Target, a bacterial DUF3795 domain-containing protein: MVTLTEIEVGARPSKAVYGDSYCGIYCGACSILNHGETGRGDEFIACCDSVPEKELACGGCKSDALYVGCRVCKIRECAVTKGIAHCVDCSDYPCTMFRMWKAGAKLLPHLRETSGNLDAIRHQGAGAWLAAQEKRWSCPTCVAKFSWYSVQCTQCGRGLAAEVHVLSGIRKILCRWLLPMAYRKARGTHLVD

Starting design, an 86-residue minibinder: MKNKEEDKNFKLLFKHAKGFVKAVFELMGIDEDGKDLVTEEDVEFFKKRIESTIPDSILSKEYKKILFDFIFKELDEKKEEYKKKN

Computed backbone of the complex, before any changes:
């Protein structure tokens, strides 16, 4: 008899793809993924106040349970169509679409990490990179996970300003303008029936 | 200019307003298949969002009017440019 543990693990995304994406984002630190797992949000989630709370969830870029914005992601779609594991595997890297995506770091600073992450994946392999990212996004005091824009650890209360990206001031206002519009467009693309 | 913090807030928002309008149409309205993804309803939704998200503690009503007039004009002009291309 195959154990229930083996069957259940095989029927869901494996640990090998949990935090992985195509563009160099580490999904294990994603604000939306972490909100879905814990019910708690960071400063990015605070900008998503017009999105139904139950929709602010994601299983990761390479899972079957995607936030609607990730379902319509053109970079993800391109990589899946080409059958490549990461944008750095493409002969056109860094293409115009990737460069525009990374330029979005002006608004969403976590996007700054994408090219360096792809370099690390290329030189170290995805497995070593994912292990390093899991450690990187664990609270230095209590090892609880935190997300891109967490100002404080939800488990132990430690301030995380040195560990996270900042979404404050004008960027926060601009995100409160753009993120609901992006949700509206993505949901309109997926409305069927 | 008697409120230095308000002047600084206005200058930063104004400086980024063009980039913000450009980002709306380049990230939301451009489709490689040529479909128009930015509708008149989208522009109106966005205007209402902008109007509701800046606290008076950040910008006074007077500065808000100047900023909103600029952003809304830029949005309307870009929408017209986009319509002409399609």
């Amino acid at each position: 008899m195959v154990t229930l543990t083996e069957i259940e693990v095989g029927a869901r995304p494996s640990k090998a793809v949990y935090g992985d994406s195509y563009c160099g984002i580490y999904c294990g630190a994603c604000s939306i993924l972490n909100h879905g797992e814990t019910g708690r949000g960071d400063e990015f989630i605070a900008c998503c106040d017009s999105v139904p709370e139950k929709e602010l969830a994601c299983g990761g870029c390479k899972s079957d349970a995607l936030y609607v914005g990730c379902r319509v992601c053109k970079i993800r779609e391109c990589a899946v169509t080409k059958g490549i594991a990461h944008c750095v595997d493409c002969s056109d890297y860094p293409c115009t679409m990737f460069r525009m995506w990374k330029a979005g770091a002006k608004l969403l600073p976590h996007l700054r990490e994408t090219s360096g992450n792809l370099d690390a994946i290329r030189h170290q392999g995805a497995g070593a990179w994912l292990a390093a990212q899991e450690k990187r996004w664990s609270c230095p005091t209590c090892v609880a996970k935190f997300s891109w824009y967490s100002v404080q650890c939800t488990q132990c209360g430690r301030g995380l300003a040195a560990e996270v990206h900042v979404l404050s001031g004008i960027r926060k206002i601009l995100c409160r303008w753009l993120l609901p519009m992006a949700y509206r467009k993505a949901r309109g693309t997926h409305l069927v029936d | 200019m008697k409120n230095k913090e308000e002047d600084k807030n206005f200058k930063l928002l104004f400086k980024h307003a063009k980039g913000f309008v450009k980002a709306v149409f380049e990230l939301m309205g451009i489709d490689e298949d040529g479909k128009d993804l930015v509708t008149e309803e989208d522009v109106e939704f966005f205007k209402k969002r902008i109007e509701s998200t800046i606290p008076d503690s950040i910008l006074s009503k007077e500065y808000k009017k100047i900023l909103f007039d600029f952003i809304f004009k830029e949005l309307d002009e870009k929408k017209e440019e986009y319509k002409k291309k399609n």

The site lay mainly along a helical stretch near the target's C-terminus, where hydrophobic I170, I173, L174, W177, L178 and M181 were bordered by positively charged R176, R184 and K185. The starting binder laid its first helix along the hydrophobic face and surrounded target W177 with F20, F46, R49, I50, T53, I54 and I71. From its second helix, D42 formed salt bridges with target R184 and K185, while R49 paired with D49 in a target loop.

All structures here were modelled, and every verdict on binding is a prediction drawn from the modelled interface rather than a measurement. Each variant was made from and compared with the incumbent, the best design up to that point.

## Variant 1: L13→F, D42→E, R49→K

Together, L13→F, D42→E and R49→K ranked worse than the starting design. Binder L13, in the first helix, had rested against target I170, while D42 and R49 had supplied the salt bridges. The variant could not be placed on the target with confidence, so its contacts are unknown. Charges were preserved, which suggests that side-chain size or shape mattered, but no single edit can be blamed.

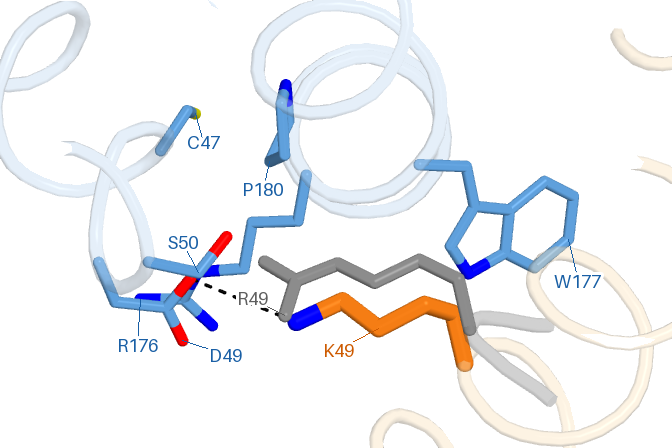
Binder edit R49→K, with the old side chain in gray, the new one in orange, and target residues including D49, R176 and W177 in blue. Here and below, any dashes link polar atoms that lie close in one sampled model; some don't hold up in repeat predictions, and the text doesn't count them.

## Variant 2: I50→V

I50→V, in the binder's second helix, lowered the ranking. Isoleucine had packed against target W177, and with valine the model found no reliable binding pose. Valine is shorter by just one carbon, so the starting interface may have depended on a close fit around the tryptophan ring.

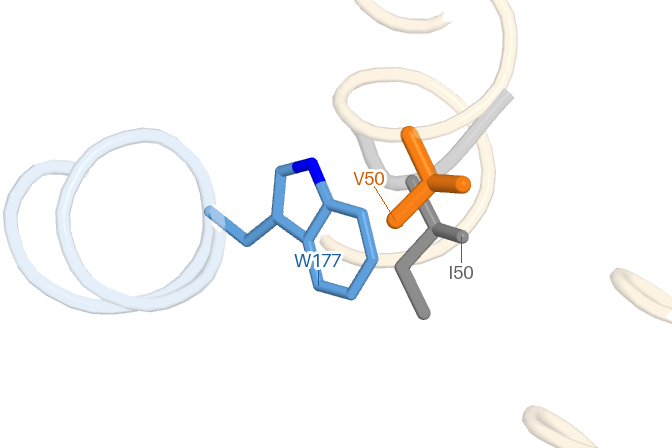
Binder edit I50→V beside target W177.

## Variant 3: I54→W

The variant carrying I54→W ranked worse. Binder I54, in the loop after the second helix, had also leaned on target W177. The new pose was too uncertain to read, though a bulky indole plausibly crowded a space that suited isoleucine.

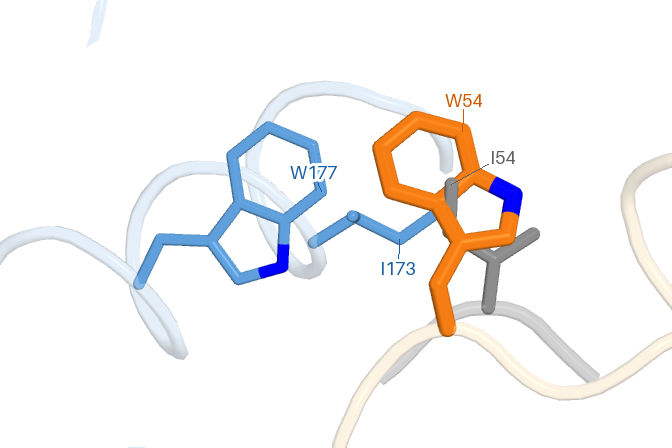
Binder edit I54→W with target I173 and W177.

## Variant 4: R49→E

Reversing a charge with R49→E gave a worse ranking. The binder's arginine had formed a salt bridge with target D49, hydrogen-bonded to the backbone of R176 and lain against W177 and P180, despite the nearby positive charge of R176. No dependable pose emerged with glutamate. It cannot donate that hydrogen bond and would repel target D49, which probably outweighed any attraction to R176.

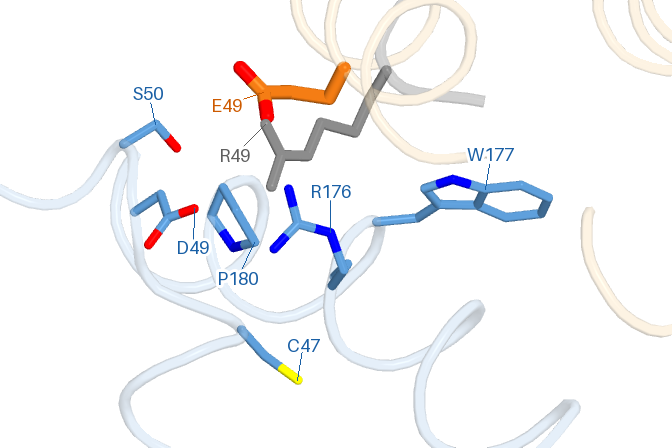
Binder edit R49→E among target D49, R176, W177 and P180.

## Variant 5: F20→V

F20→V, in the binder's first helix, ranked far better and became the incumbent. Phenylalanine had touched target L174, W177 and L178, whereas valine touched only W177. The lost contacts do not themselves explain the gain. One reading is that the ring was too large for this spot, and that a compact hydrophobic side chain let the surrounding residues settle against the target helix.

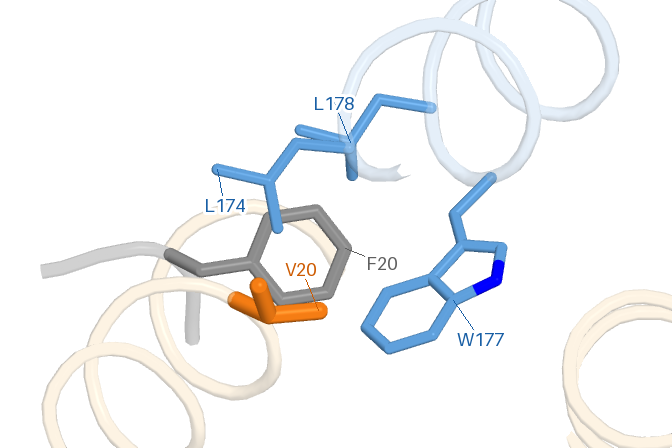
Binder edit F20→V facing target L174, W177 and L178.

## Variant 6: D42→R, I58→L, I71→V

Adding D42→R, I58→L and I71→V to the V20 design made it rank far worse. Binder position 42 lost its salt bridges to target R184 and K185, and position 71, in the third helix, lost hold of W177. Loop residue L58 packed on target I173, which isoleucine had only grazed. Elsewhere, binder E26 gained a backbone hydrogen bond to K185 and L27 met M181, but these gains did not compensate. An arginine facing a positive patch is a likely cost, although it was not tested alone.

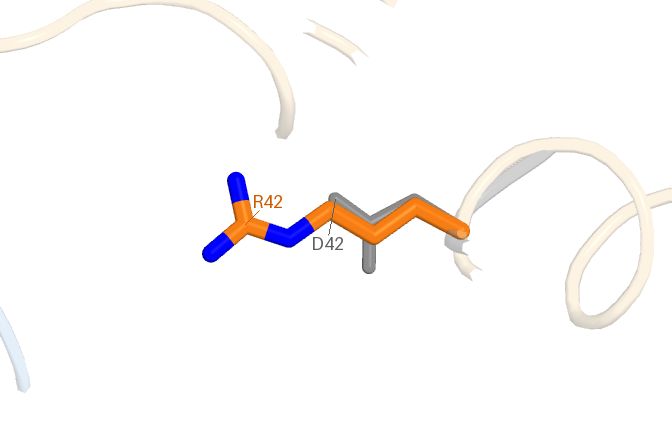
Binder edit D42→R, with the old binder laid onto the new pose and no target residue near enough to draw.

## Variant 7: D33→N

D33→N ranked worse than the incumbent. This position, in the loop between the binder's first two helices, made no lasting contact with the target as either aspartate or asparagine. The edit removed a negative charge, but the contacts offer no explanation for the drop.

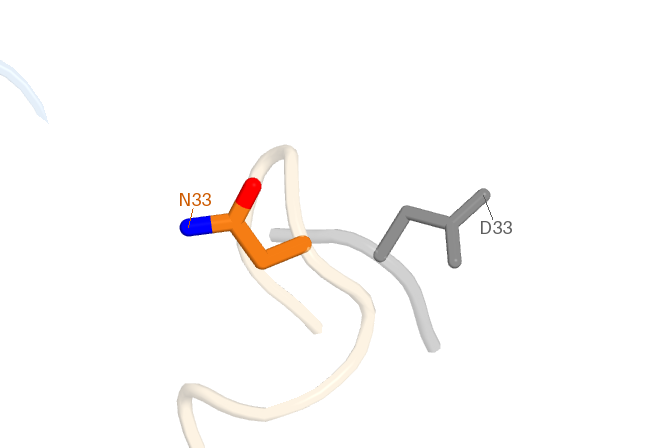
Binder edit D33→N, with the old binder superposed on the new pose and no target residue within drawing range.

## Variant 8: D31→L

With D31→L, in the same loop, the design ranked worse. Aspartate had no steady partner on the target, while leucine reached target V72. An added hydrophobic contact was thus no guarantee of better predicted binding, and what offset it is unclear.

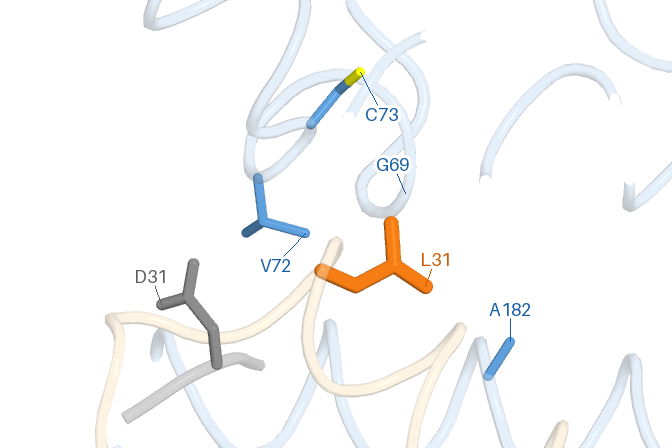
Binder edit D31→L near target G69, V72, C73 and A182, with the old binder laid onto the new pose.

## Variant 9: E41→K, F46→D, R49→P

The second-helix edits E41→K, F46→D and R49→P sent the ranking far down. Binder E41 had only brushed target R184, but F46 had covered W177, L178 and M181, and R49 had linked to target D49 and the R176 backbone. The variant's placement was too uncertain to assign contacts. Each edit could have contributed: lysine brings positive charge toward R184, aspartate puts a charge on a hydrophobic surface, and proline removes arginine's polar bonds and tends to break helices.

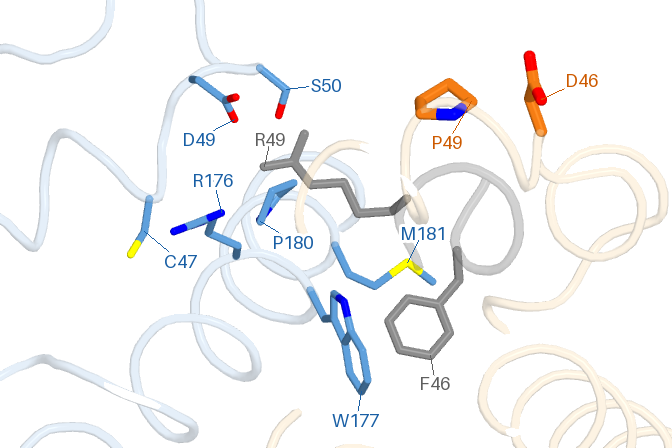
Binder edits R49→P and F46→D, laid onto the earlier design's pose, with target residues including D49, R176, W177 and M181.

## Variant 10: N86→Q

N86→Q, at the binder's C-terminus, came out worse in the ranking. Neither amide side chain engaged the target consistently, so the contacts leave this result unexplained.

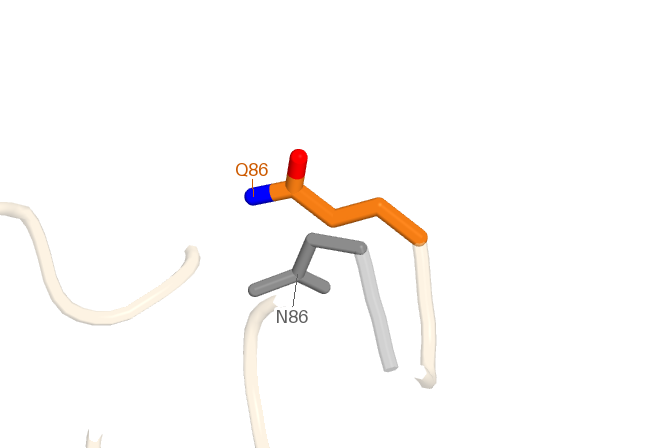
Binder edit N86→Q, with no target residue close enough to show.

## Variant 11: L37→P

L37→P left the ranking about level and was not kept. Binder L37, in the loop before the second helix, had made a backbone hydrogen bond to target K185. Proline held no steady contact, and binder T53 also stopped packing against target R176. Both interactions therefore appeared dispensable in this design.

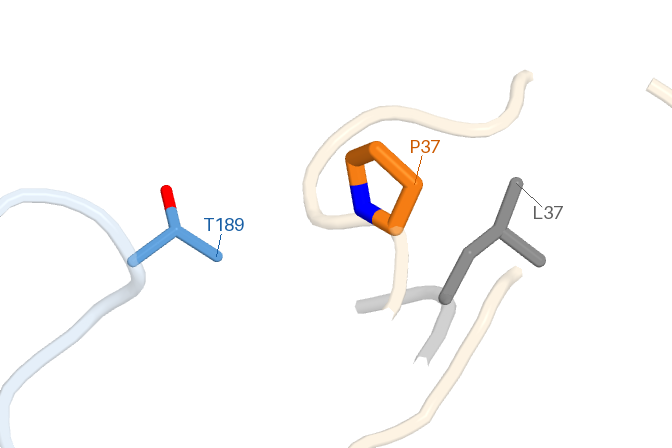
Binder edit L37→P near target T189.

## Variant 12: A23→I

A worse ranking followed A23→I in the binder's first helix. Alanine had sat against target L178, but the larger isoleucine kept no stable contact with the target. The space may have been too tight for a branched side chain to take the methyl group's place.

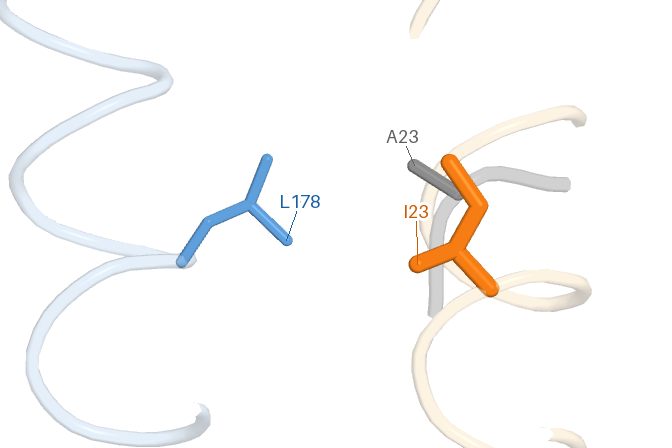
Binder edit A23→I beside target L178.

## Variant 13: L27→F, D36→V, F46→L

The combination of L27→F, D36→V and F46→L ranked better, and all three joined V20 in the new incumbent. At the end of the binder's first helix, F27 packed against target M100, which leucine had scarcely reached. Loop residue V36 gave up aspartate's hydrogen bond to target T189. Binder L46 kept phenylalanine's contact with W177 but not those with L178 and M181.

Elsewhere, binder V24 gained packing on target M181 and I58 on I173, while T53 lost its packing on W177. A longer reach toward M100 and less bulk beside W177 may both have helped, but the credit belongs to the set.

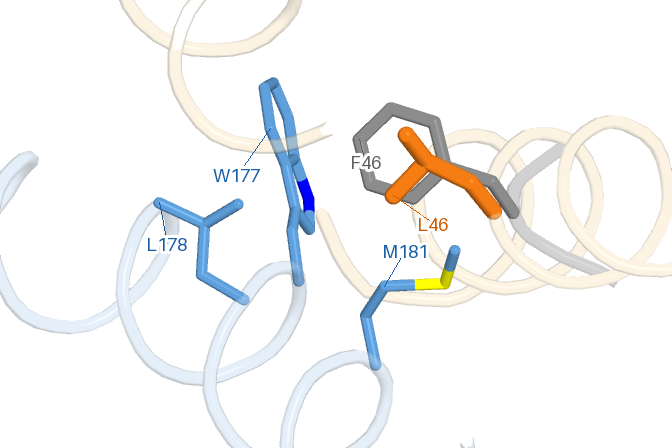
Binder edit F46→L with target W177, L178 and M181.

## Variant 14: D31→L

On the new incumbent, D31→L ranked about the same and was not carried forward. The binder's aspartate had no regular target contact, and leucine only skimmed target K74 and T189. The same edit had ranked worse earlier, so its effect seemed to depend on the surrounding design, with no benefit in either setting.

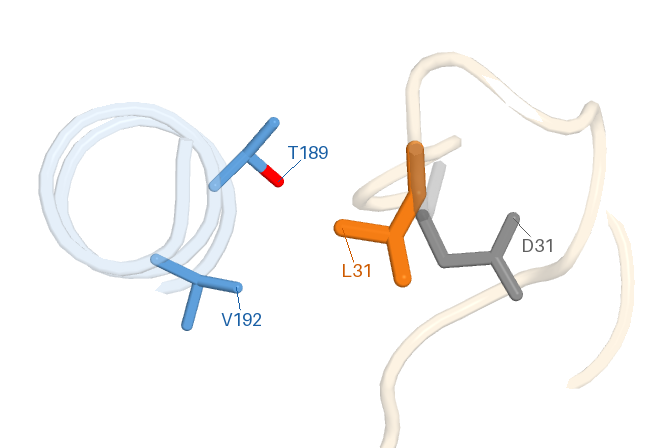
Binder edit D31→L near target T189 and V192.

## Variant 15: N9→L, G29→W, R49→A

N9→L, G29→W and R49→A together ranked far worse. In the incumbent, first-helix N9 had packed on target I170, loop residue G29 had lightly touched K185, and R49 had bonded to target D49 and the R176 backbone. The model gave no trustworthy arrangement for the variant. Alanine cannot make arginine's polar bonds, and their loss would fit the earlier results at that position. However, a tryptophan in place of a flexible glycine, or the leucine at position 9, could also have contributed.

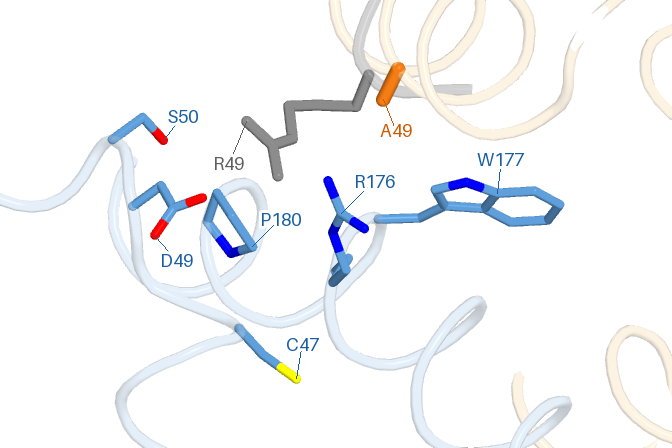
Binder edit R49→A among target D49, R176, W177 and P180.

## Variant 16: D33→N

D33→N, applied to the current incumbent, made no appreciable difference to the ranking and was not adopted. As before, neither side chain at this binder loop position held on to the target. The contacts do not show why the edit cost something earlier and was neutral here.

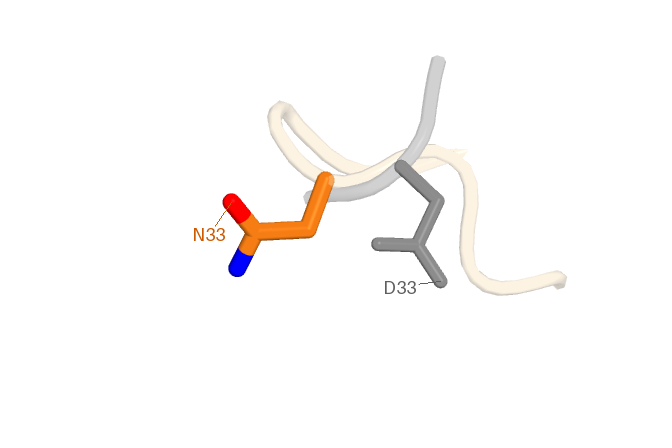
Binder edit D33→N, with no target residue near enough to appear.

## Variant 17: V20→F, D42→E, I50→V

With V20→F, D42→E and I50→V, the design ranked far worse. Binder F20 again touched target L174 and L178 as well as W177, and V50 still met W177. E42 kept the salt bridge to target K185 but lost R184 and M181, while binder E41 took over the pairing with R184.

Binder L46 and T53 gained packing on target M181 and W177, respectively, but N9 lost I170, L13 lost W177 and I58 lost I173. This pattern suggests that the binder shifted on the helix. Restored bulk at position 20 is a plausible cause given variant 5, though I50→V had also ranked worse alone and the shares cannot be separated.

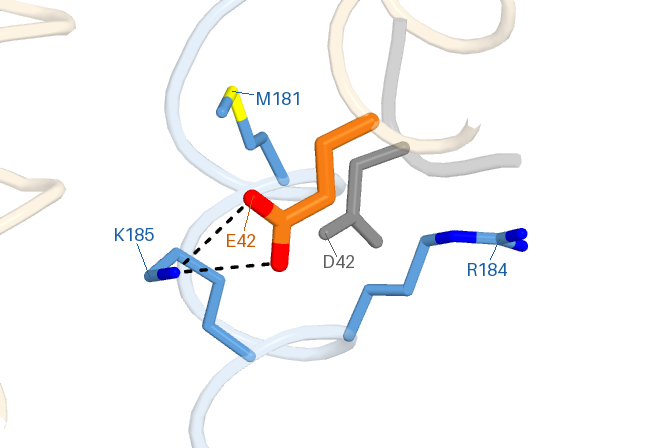
Binder edit D42→E with target M181, R184 and K185.

## The final design

The best design was variant 13, carrying F20→V, L27→F, D36→V and F46→L. It ranked far better than the start, and its interface was predicted with confidence.

Final sequence: MKNKEEDKNFKLLFKHAKGVVKAVFEFMGIDEDGKVLVTEEDVEFLKKRIESTIPDSILSKEYKKILFDFIFKELDEKKEEYKKKN

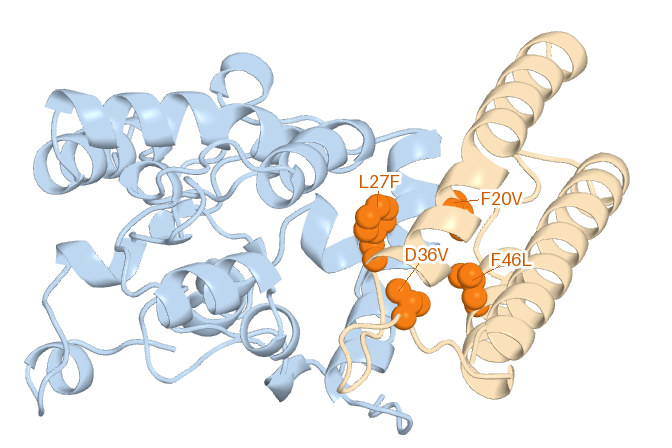
The whole final complex, with the target in pale blue, the binder in pale orange and the side chains that differ from the start as orange spheres.

## What the target wants from a binder

The predictions favor a close-fitting, largely aliphatic pocket around target W177, built from binder L13, V20, L46, I50, I54 and I71, with a hydrogen bond from T53. Single edits supported valine over phenylalanine at 20, and isoleucine over valine at 50 and over tryptophan at 54. Hydrophobic packing continued on either side, with binder L12 and L13 on target I170, I58 on I173, and V24, M28 and F45 on M181. Binder F27 against target M100 and the smaller L46 were favored only as part of a combined change.

At the rim, the predictions favor keeping binder R49 for target D49 and the R176 backbone, and binder D42 for target R184 and K185. Every variant that altered either ranked worse, although only R49→E was tested alone. The predictions argue against extra bulk at binder positions 20, 23 and 54 and, less directly, against charge on the hydrophobic face, proline in the second helix or positive residues opposite R184 and K185. The edits tried at peripheral binder positions 31, 33, 37 and 86 brought no predicted gain.